Nanobody variants against an SCP-2 family protein

The target is an SCP-2 sterol transfer family protein from Simiduia, possibly a single domain of it. The site combines a largely hydrophobic helical surface with a neighbouring strand and loops.

Target sequence: MSLTFTQLQQRFEAGFLPEKAAGLDSLFQYVVPDGSNFFMRVAGGALDLSAGDAVDPADLIITLEWHTLEQLLAGELSSMQAFMFGHIKVQGSLSLASRLIELFSTDAQH

Starting nanobody: EVQLVESGGGVVQPGRSLRLSCAASGFTVSKNLMHWVRQAPGKGLEWIGNIFLDGKLNYNPSLKSLVTISRDDSTNTLYLQMNSLRAEDTAIYYCARNYVDDDGRIFASYTDSWGKGTLVTVSS

Predicted complex (target, then binder):
């Protein structure tokens, strides 16, 4: 199942937990080799997705294939299992990666 | 040299408890991201849980009620407590490390060091 960018943004917003975003002003670059890259800014308790690559240096770079992203958004795959077994590659601060996991519900979100 | 040595496995009856140990050398357990993983016969690897540098614990939801991870910084040892063991818990249990640099950064999406594993057989 392909998602439009608008649907992708809606899925991210639906899972987002603003109360976990306190104090963040951070840029997350998603690299999707079999799809289209996008980046996420989390600031002021809100998130914003943009298509493409950020001009500013990202604080965390997340690399995954499109199907892995879809499984994560559907709650069919745990972020920790995906990370552990190489379905997600992460570069950057481990503490920020931990915060990223907390920013989104691990319950199934549609 | 980095070494991880698991111990405490063996044959146990269903319903019993077992604690596994992972003795680490060549690095400090509390300065790295540490995991427990298992592999049942004929199955792929299954992540059990991990412990972050600050002591935060995360568990595989399907196993959360059965397991507890802890570490002892004074002995540089990671532990896995398993309760109410079932036949499906028969597996080789491994501990594993994700390297974290001195600035708290990670540059890999996978574990760089594994123990040799300890076999747990749950059998009547």
């Amino acid at each position: 199942m392909s998602l439009t960018f608008t649907q992708l943004q809606q899925r991210f917003e639906a899972g987002f937990l603003p109360e976990k975003a306190a104090g963040l002003d951070s840029l997350f670059q998603y690299v999707v080799p079999d799809g289209s890259n996008f980046f996420m800014r989390v600031a002021g308790g809100a998130l914003d997705l943009s298509a493409g690559d950020a001009v500013d240096p990202a604080d965390l770079i997340i690399t995954l294939e499109w199907h892995t992203l879809e499984q994560l958004l559907a709650g069919e795959l745990s972020s920790m299992q995906a990370f552990m077994f190489g379905h997600i590659k992460v570069q950057g601060s481990l503490s920020l990666a931990s915060r990223l996991i907390e920013l989104f519900s691990t319950d199934a979100q549609h | 040299e980095v070494q991880l040595v698991e111990s405490g496995g063996g044959v146990v009856q269903p319903g019993r408890s077992l604690r596994l140990s992972c003795a680490a050398s060549g690095f400090t357990v509390s300065k790295n991201l540490m995991h427990w993983v298992r592999q049942a016969p004929g199955k792929g690897l299954e992540w059990i849980g991990n412990i972050f540098l600050d002591g935060k614990l995360n568990y595989n939801p399907s196993l959360k009620s059965l397991v507890t991870i802890s570490r002892d910084d004074s002995t540089n040892t990671l532990y896995l407590q398993m309760n109410s063991l079932r036949a499906e818990d028969t597996a080789i249990y491994y501990c594993a490390r994700n390297y974290v640099d001195d600035d708290g950064r990670i540059f890999a999406s996978y574990t760089d060091s594994w123990g040799k594993g300890t076999l747990v057989t749950v059998s009547s």

Numbering is sequential along each chain and follows no antibody scheme. All structures and outcomes here reflect how a prediction model sees the interface, and none comes from an experiment.

At the start, the binder's framework residues V37, L45, W47 and W114 together cover target M80, Q81, M84 and F85. CDR2 reaches target S98 and E102, while CDR3 makes backbone hydrogen bonds with target G92 and L94. Each variant is built on and compared with the baseline, the best design so far.

1. With K56I, I106Y and S109F, predicted affinity falls. The variant has no reliable pose, so its new contacts are unknown. Isoleucine cannot, however, reproduce the lysine's hydrogen bond to target S98 or its salt bridge with E102. The other changes put large rings where smaller residues met target F83, L94 and K89.

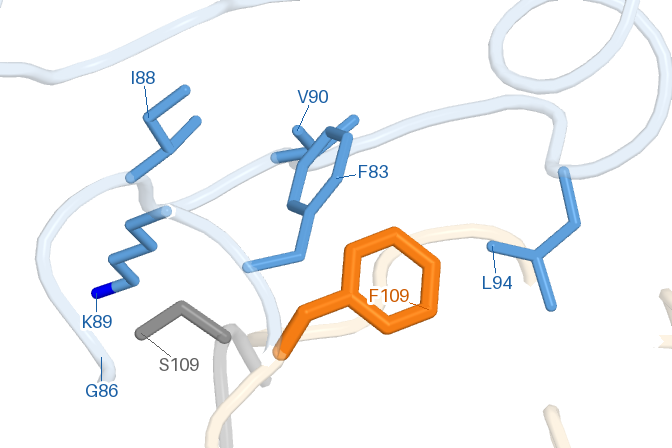
S109F near target F83, I88 and K89, with the old side chain gray, the new one orange and target residues blue. These views use one predicted model apiece and draw its polar contacts as dashes; the text follows the consensus of the predictions, so the two can differ.

2. N50R, in CDR2, is predicted to be deleterious. The asparagine only grazes target M80, and the arginine cannot be placed with confidence. A long, charged side chain may be hard to accommodate beside this hydrophobic patch.

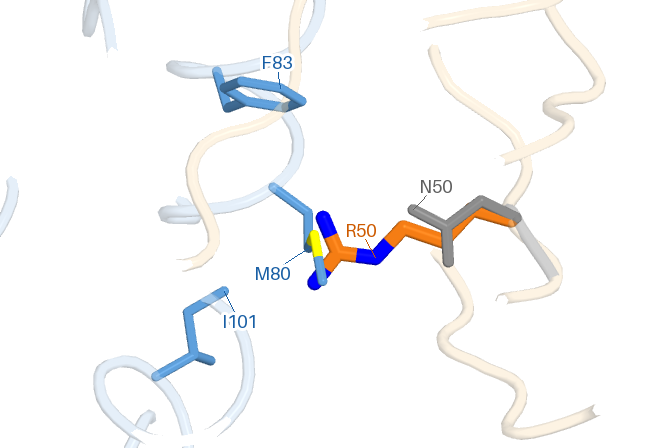
N50R laid onto the baseline pose, with target M80, F83 and I101.

3. S109F and T111A leave computed binding about the same, so the baseline stays. The original CDR3 residues rest against target K89 and M84, respectively. The new pose is uncertain, and the contacts cannot explain the tolerance.

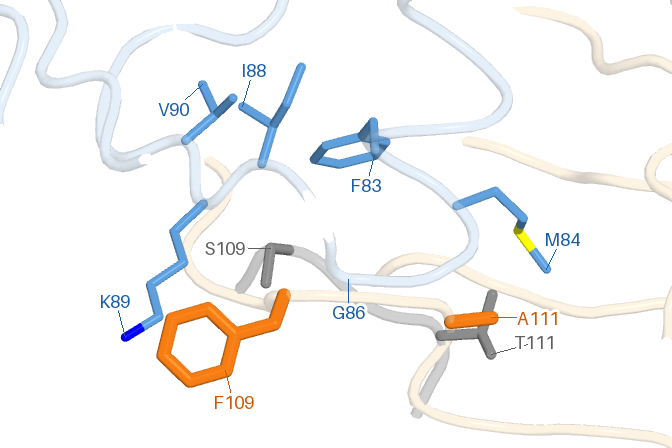
S109F and T111A beside target F83, M84 and K89.

4. F52L is predicted to be neutral and is not kept. The phenylalanine lies against target M80, L94 and S98, whereas leucine merely brushes S98. Binder W47 also loses target F85, and binder V100 loses target L94. The ring seems to contribute less than its contacts suggest.

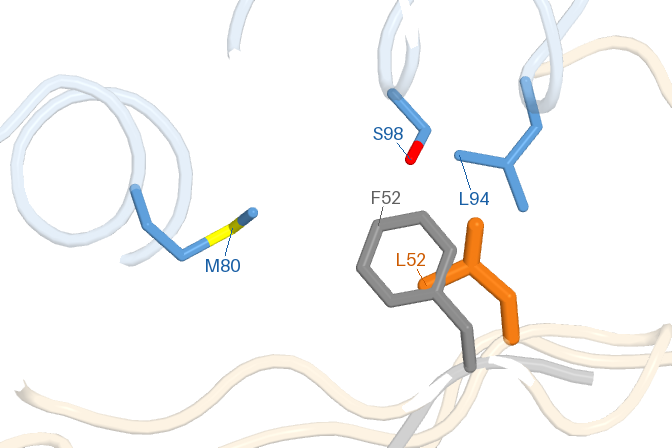
F52L with target M80, L94 and S98.

5. L33Y with Y110P sends computed binding down. In the baseline, the CDR1 leucine sits against target F83 and L94, and the CDR3 tyrosine skims F83 and M84. Crowding at 33 or a constrained backbone at 110 could be responsible, but no dependable pose is available to check.

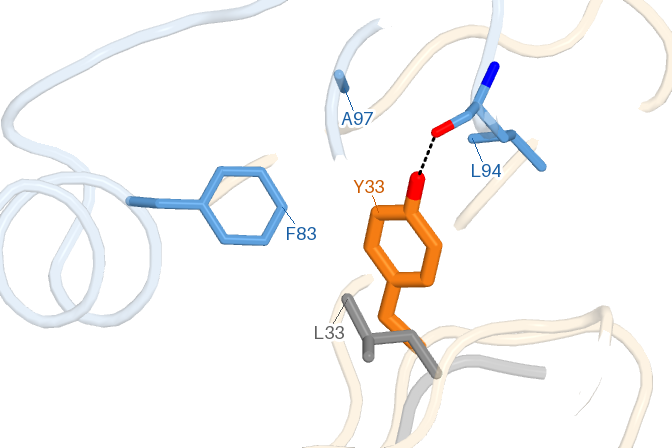
L33Y near target F83, L94 and A97.

6. Combining K56H, N98L and Y110L lowers predicted affinity and leaves the pose unresolved. Histidine, shorter and mostly uncharged, is probably a poor substitute for lysine opposite target E102. The two leucines replace residues next to target F83 and may share the cost.

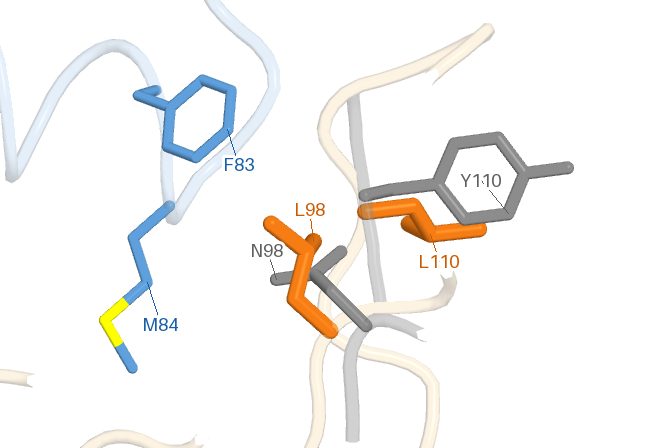
Y110L and N98L beside target F83 and M84.

7. The CDR3 changes N98Y, R105S and S109Y are predicted to be deleterious. The original residues contact target F83, G92 and K89, respectively. Two tyrosines may be too bulky for a loop lying so close to the target, though their placement is uncertain.

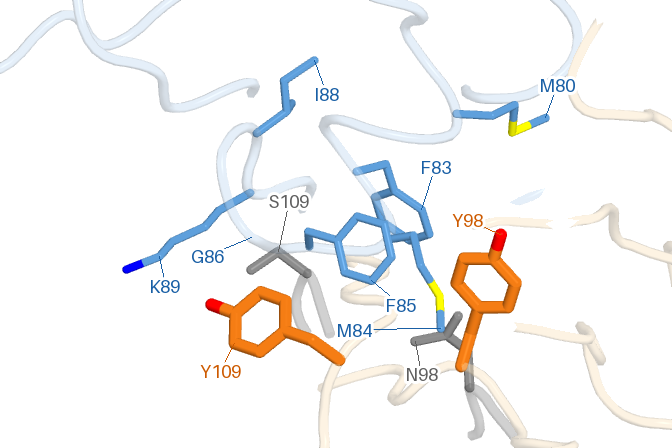
S109Y and N98Y laid onto the baseline pose, with target F83, M84 and K89.

8. For K56R plus V100M, computed binding goes down. Arginine keeps the charge facing target E102 but alters its reach and geometry, while methionine lengthens a side chain that meets target L94. Either could disturb the fit, and the pose is too doubtful to say which.

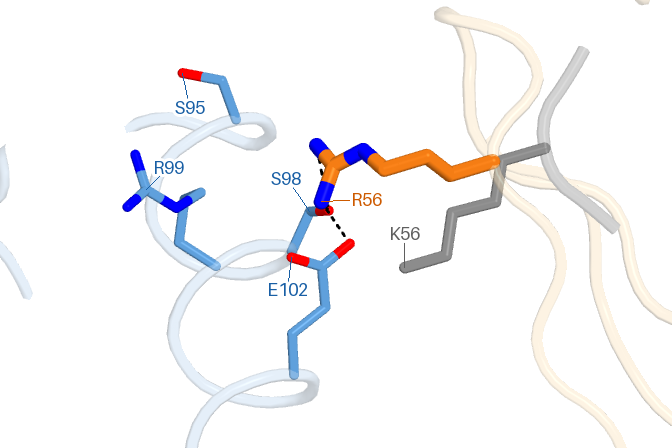
K56R near target S98, R99 and E102.

9. With F52L, N58F and Y110G, predicted affinity rises sharply, and this becomes the baseline. Where the asparagine touched only target M80, binder F58 spans M80, S98, I101 and Q109. Binder G110 trades a marginal side-chain contact for a backbone hydrogen bond with target F83, perhaps because glycine lets the loop approach. Binder L52 now rests on target L94, binder N50 settles against target M80, and the backbone of binder Y59 bonds to target Q109. Since F52L alone is neutral, the gain probably involves one or both of the other changes.

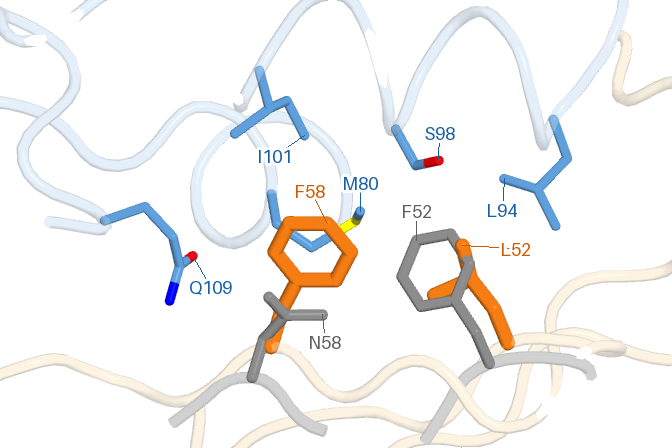
N58F and F52L with target M80, L94, S98, I101 and Q109.

10. F107N is predicted to be beneficial and is carried forward. The phenylalanine hardly engages target K89, V90 and Q91, whereas asparagine sits against Q91. A small amide plausibly suits this polar face of the strand better than a poorly buried ring.

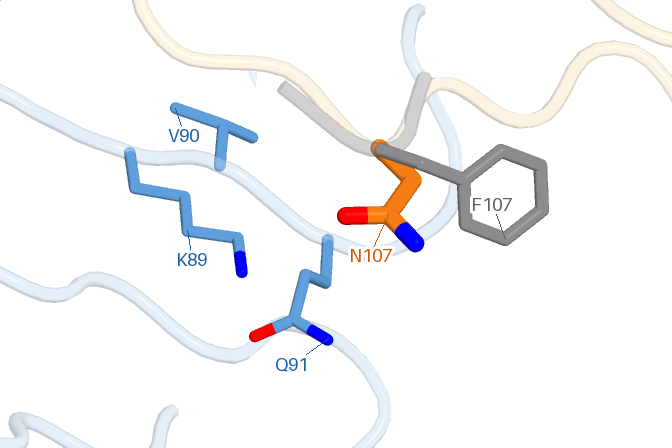
F107N beside target K89, V90 and Q91.

11. After R105N and S109A, predicted affinity holds level, and neither is kept. Binder N105 retains contact with target G92 and adds a hydrogen bond to the S93 backbone. Alanine touches target G86 and K89 but lacks the hydroxyl that, in this baseline, bonds to the G86 and I88 backbone. Gain and loss may cancel.

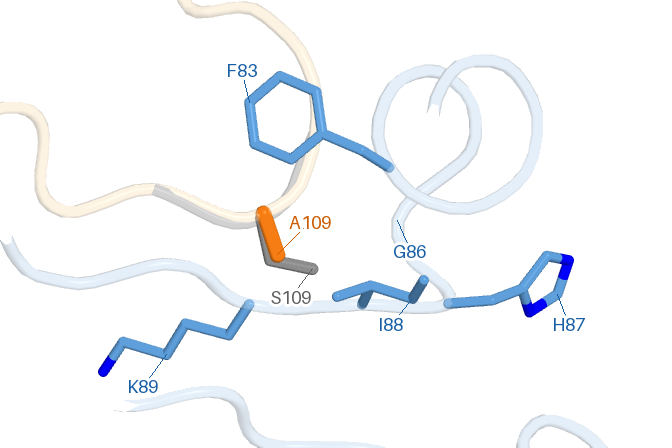
S109A near target G86, I88 and K89.

12. H35M, L52W and K56T drive computed binding far down. Methionine still meets target M84, and tryptophan spreads beyond L94 to M80, A97, S98 and I101. Threonine, however, gives up the salt bridge with target E102, and binder W47, Y59 and P61 all lose target Q109. The extra packing apparently cannot compensate.

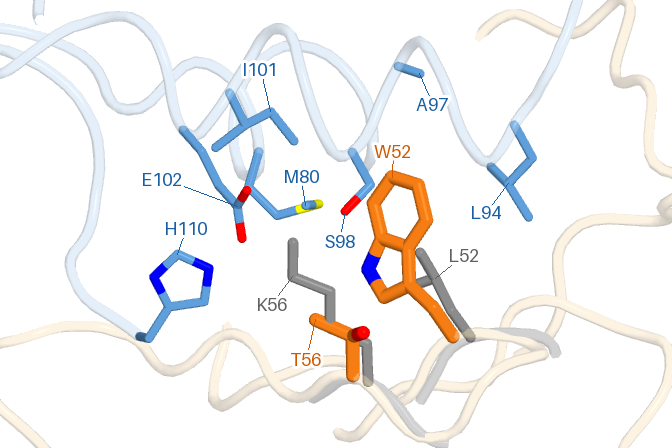
L52W and K56T with target M80, L94, S98, I101 and E102.

13. Together, Y59M, V100T and A108T are predicted to be deleterious. Contacts at binder positions 59 and 100 are unchanged. Binder T108 keeps the backbone bond with target V90 but loses alanine's contact with F83, and binder S109 loses its bonds to target G86 and I88. The branched threonine may shift this stretch of CDR3, although it is not tested alone.

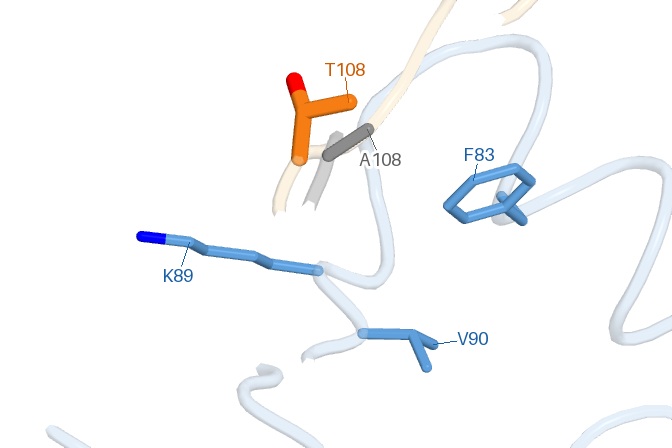
A108T beside target F83, K89 and V90.

14. N50M leaves computed binding essentially unchanged, and the baseline stands. Either side chain lies against target M80. The backbones of binder L45 and W47 gain hydrogen bonds to target Q81, while binder H35 loses target M84 and W47 loses some packing, which looks like an even exchange.

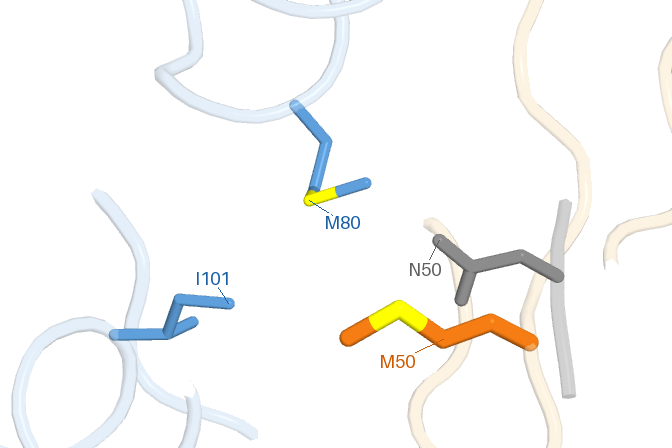
N50M with target M80 and I101.

15. With H35W, K56T and N107P, predicted affinity falls steeply. Tryptophan adds target M80 and F83 to the histidine's M84 contact, but the salt bridge to E102 disappears and proline scarcely reaches Q91. Binder F58 also loses target I101 and Q109. As in variant 12, a larger side chain gains contacts while established ones are lost.

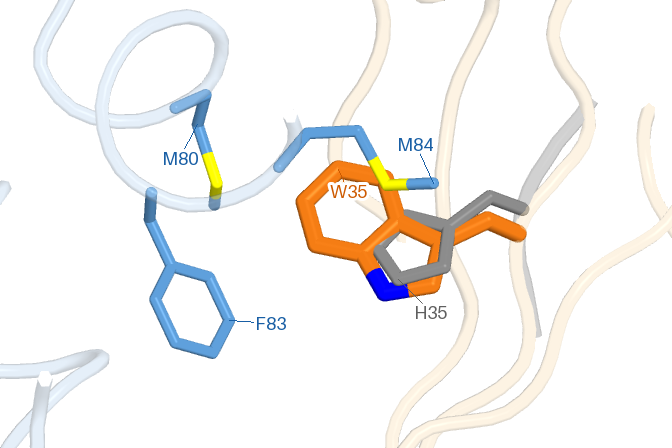
H35W near target M80, F83 and M84.

16. L53P and N98T bring computed binding up, and both join the baseline. Proline rests on target L94, which the leucine only grazed, and threonine keeps the asparagine's contact with target F83. Binder K56 regains its hydrogen bond to target S98. Proline may steady CDR2 in a favourable shape, but the two contributions cannot be separated.

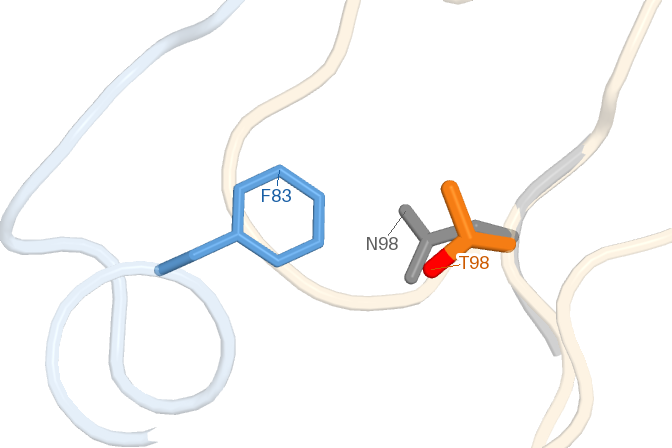
N98T beside target F83.

17. L33Y, I106S and S109H are predicted to be strongly deleterious, and no trustworthy pose emerges. Serine removes a hydrophobic side chain that covered target F83, V90 and L94. Histidine replaces the hydroxyl bonded to target G86 and I88, and tyrosine adds bulk beside target L94. Any of these could contribute.

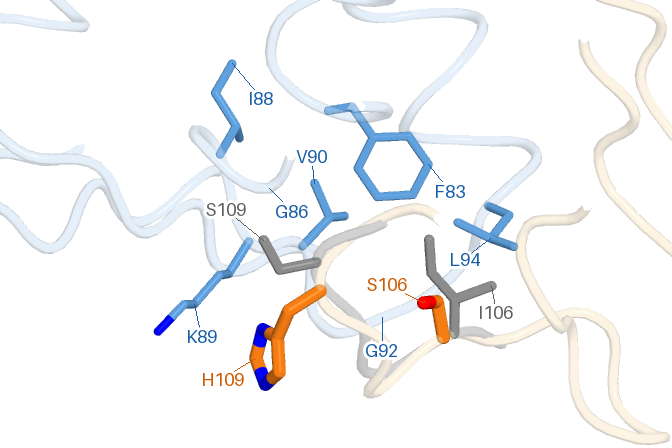
I106S and S109H with target F83, G86, I88, V90 and L94.

The best design overall is variant 16, carrying F52L, L53P, N58F, N98T, F107N and Y110G. Its predicted affinity is far above that of the start, and its interface is modelled with confidence.

Final sequence: EVQLVESGGGVVQPGRSLRLSCAASGFTVSKNLMHWVRQAPGKGLEWIGNILPDGKLFYNPSLKSLVTISRDDSTNTLYLQMNSLRAEDTAIYYCARTYVDDDGRINASGTDSWGKGTLVTVSS

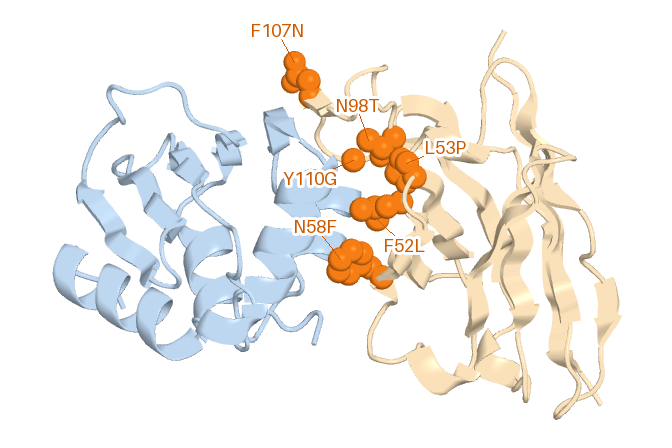
The final complex, with the target pale blue, the binder pale orange and side chains that differ from the start as orange spheres.

The predictions favour a binder that covers the target's helical surface with hydrophobic side chains. Framework V37, L45, W47 and W114 gather around target M84 and F85. An aromatic residue at binder 58 lies over target M80 and I101, and binder L33, L52, P53 and I106 surround target L94. Lysine appears preferred at binder 56, facing target S98 and E102: every variant replacing it fares worse, though always with other changes present.

Along the target's strand and the preceding loop, the predictions favour a CDR3 that makes backbone hydrogen bonds and carries compact residues, with asparagine at 107, alanine at 108, serine at 109 and glycine at 110. They argue against arginine at binder 50, where methionine is tolerated. With less certainty, because the changes come in groups, they also disfavour large aromatics at binder 33, 35 and 98, tryptophan at 52, and replacing I106.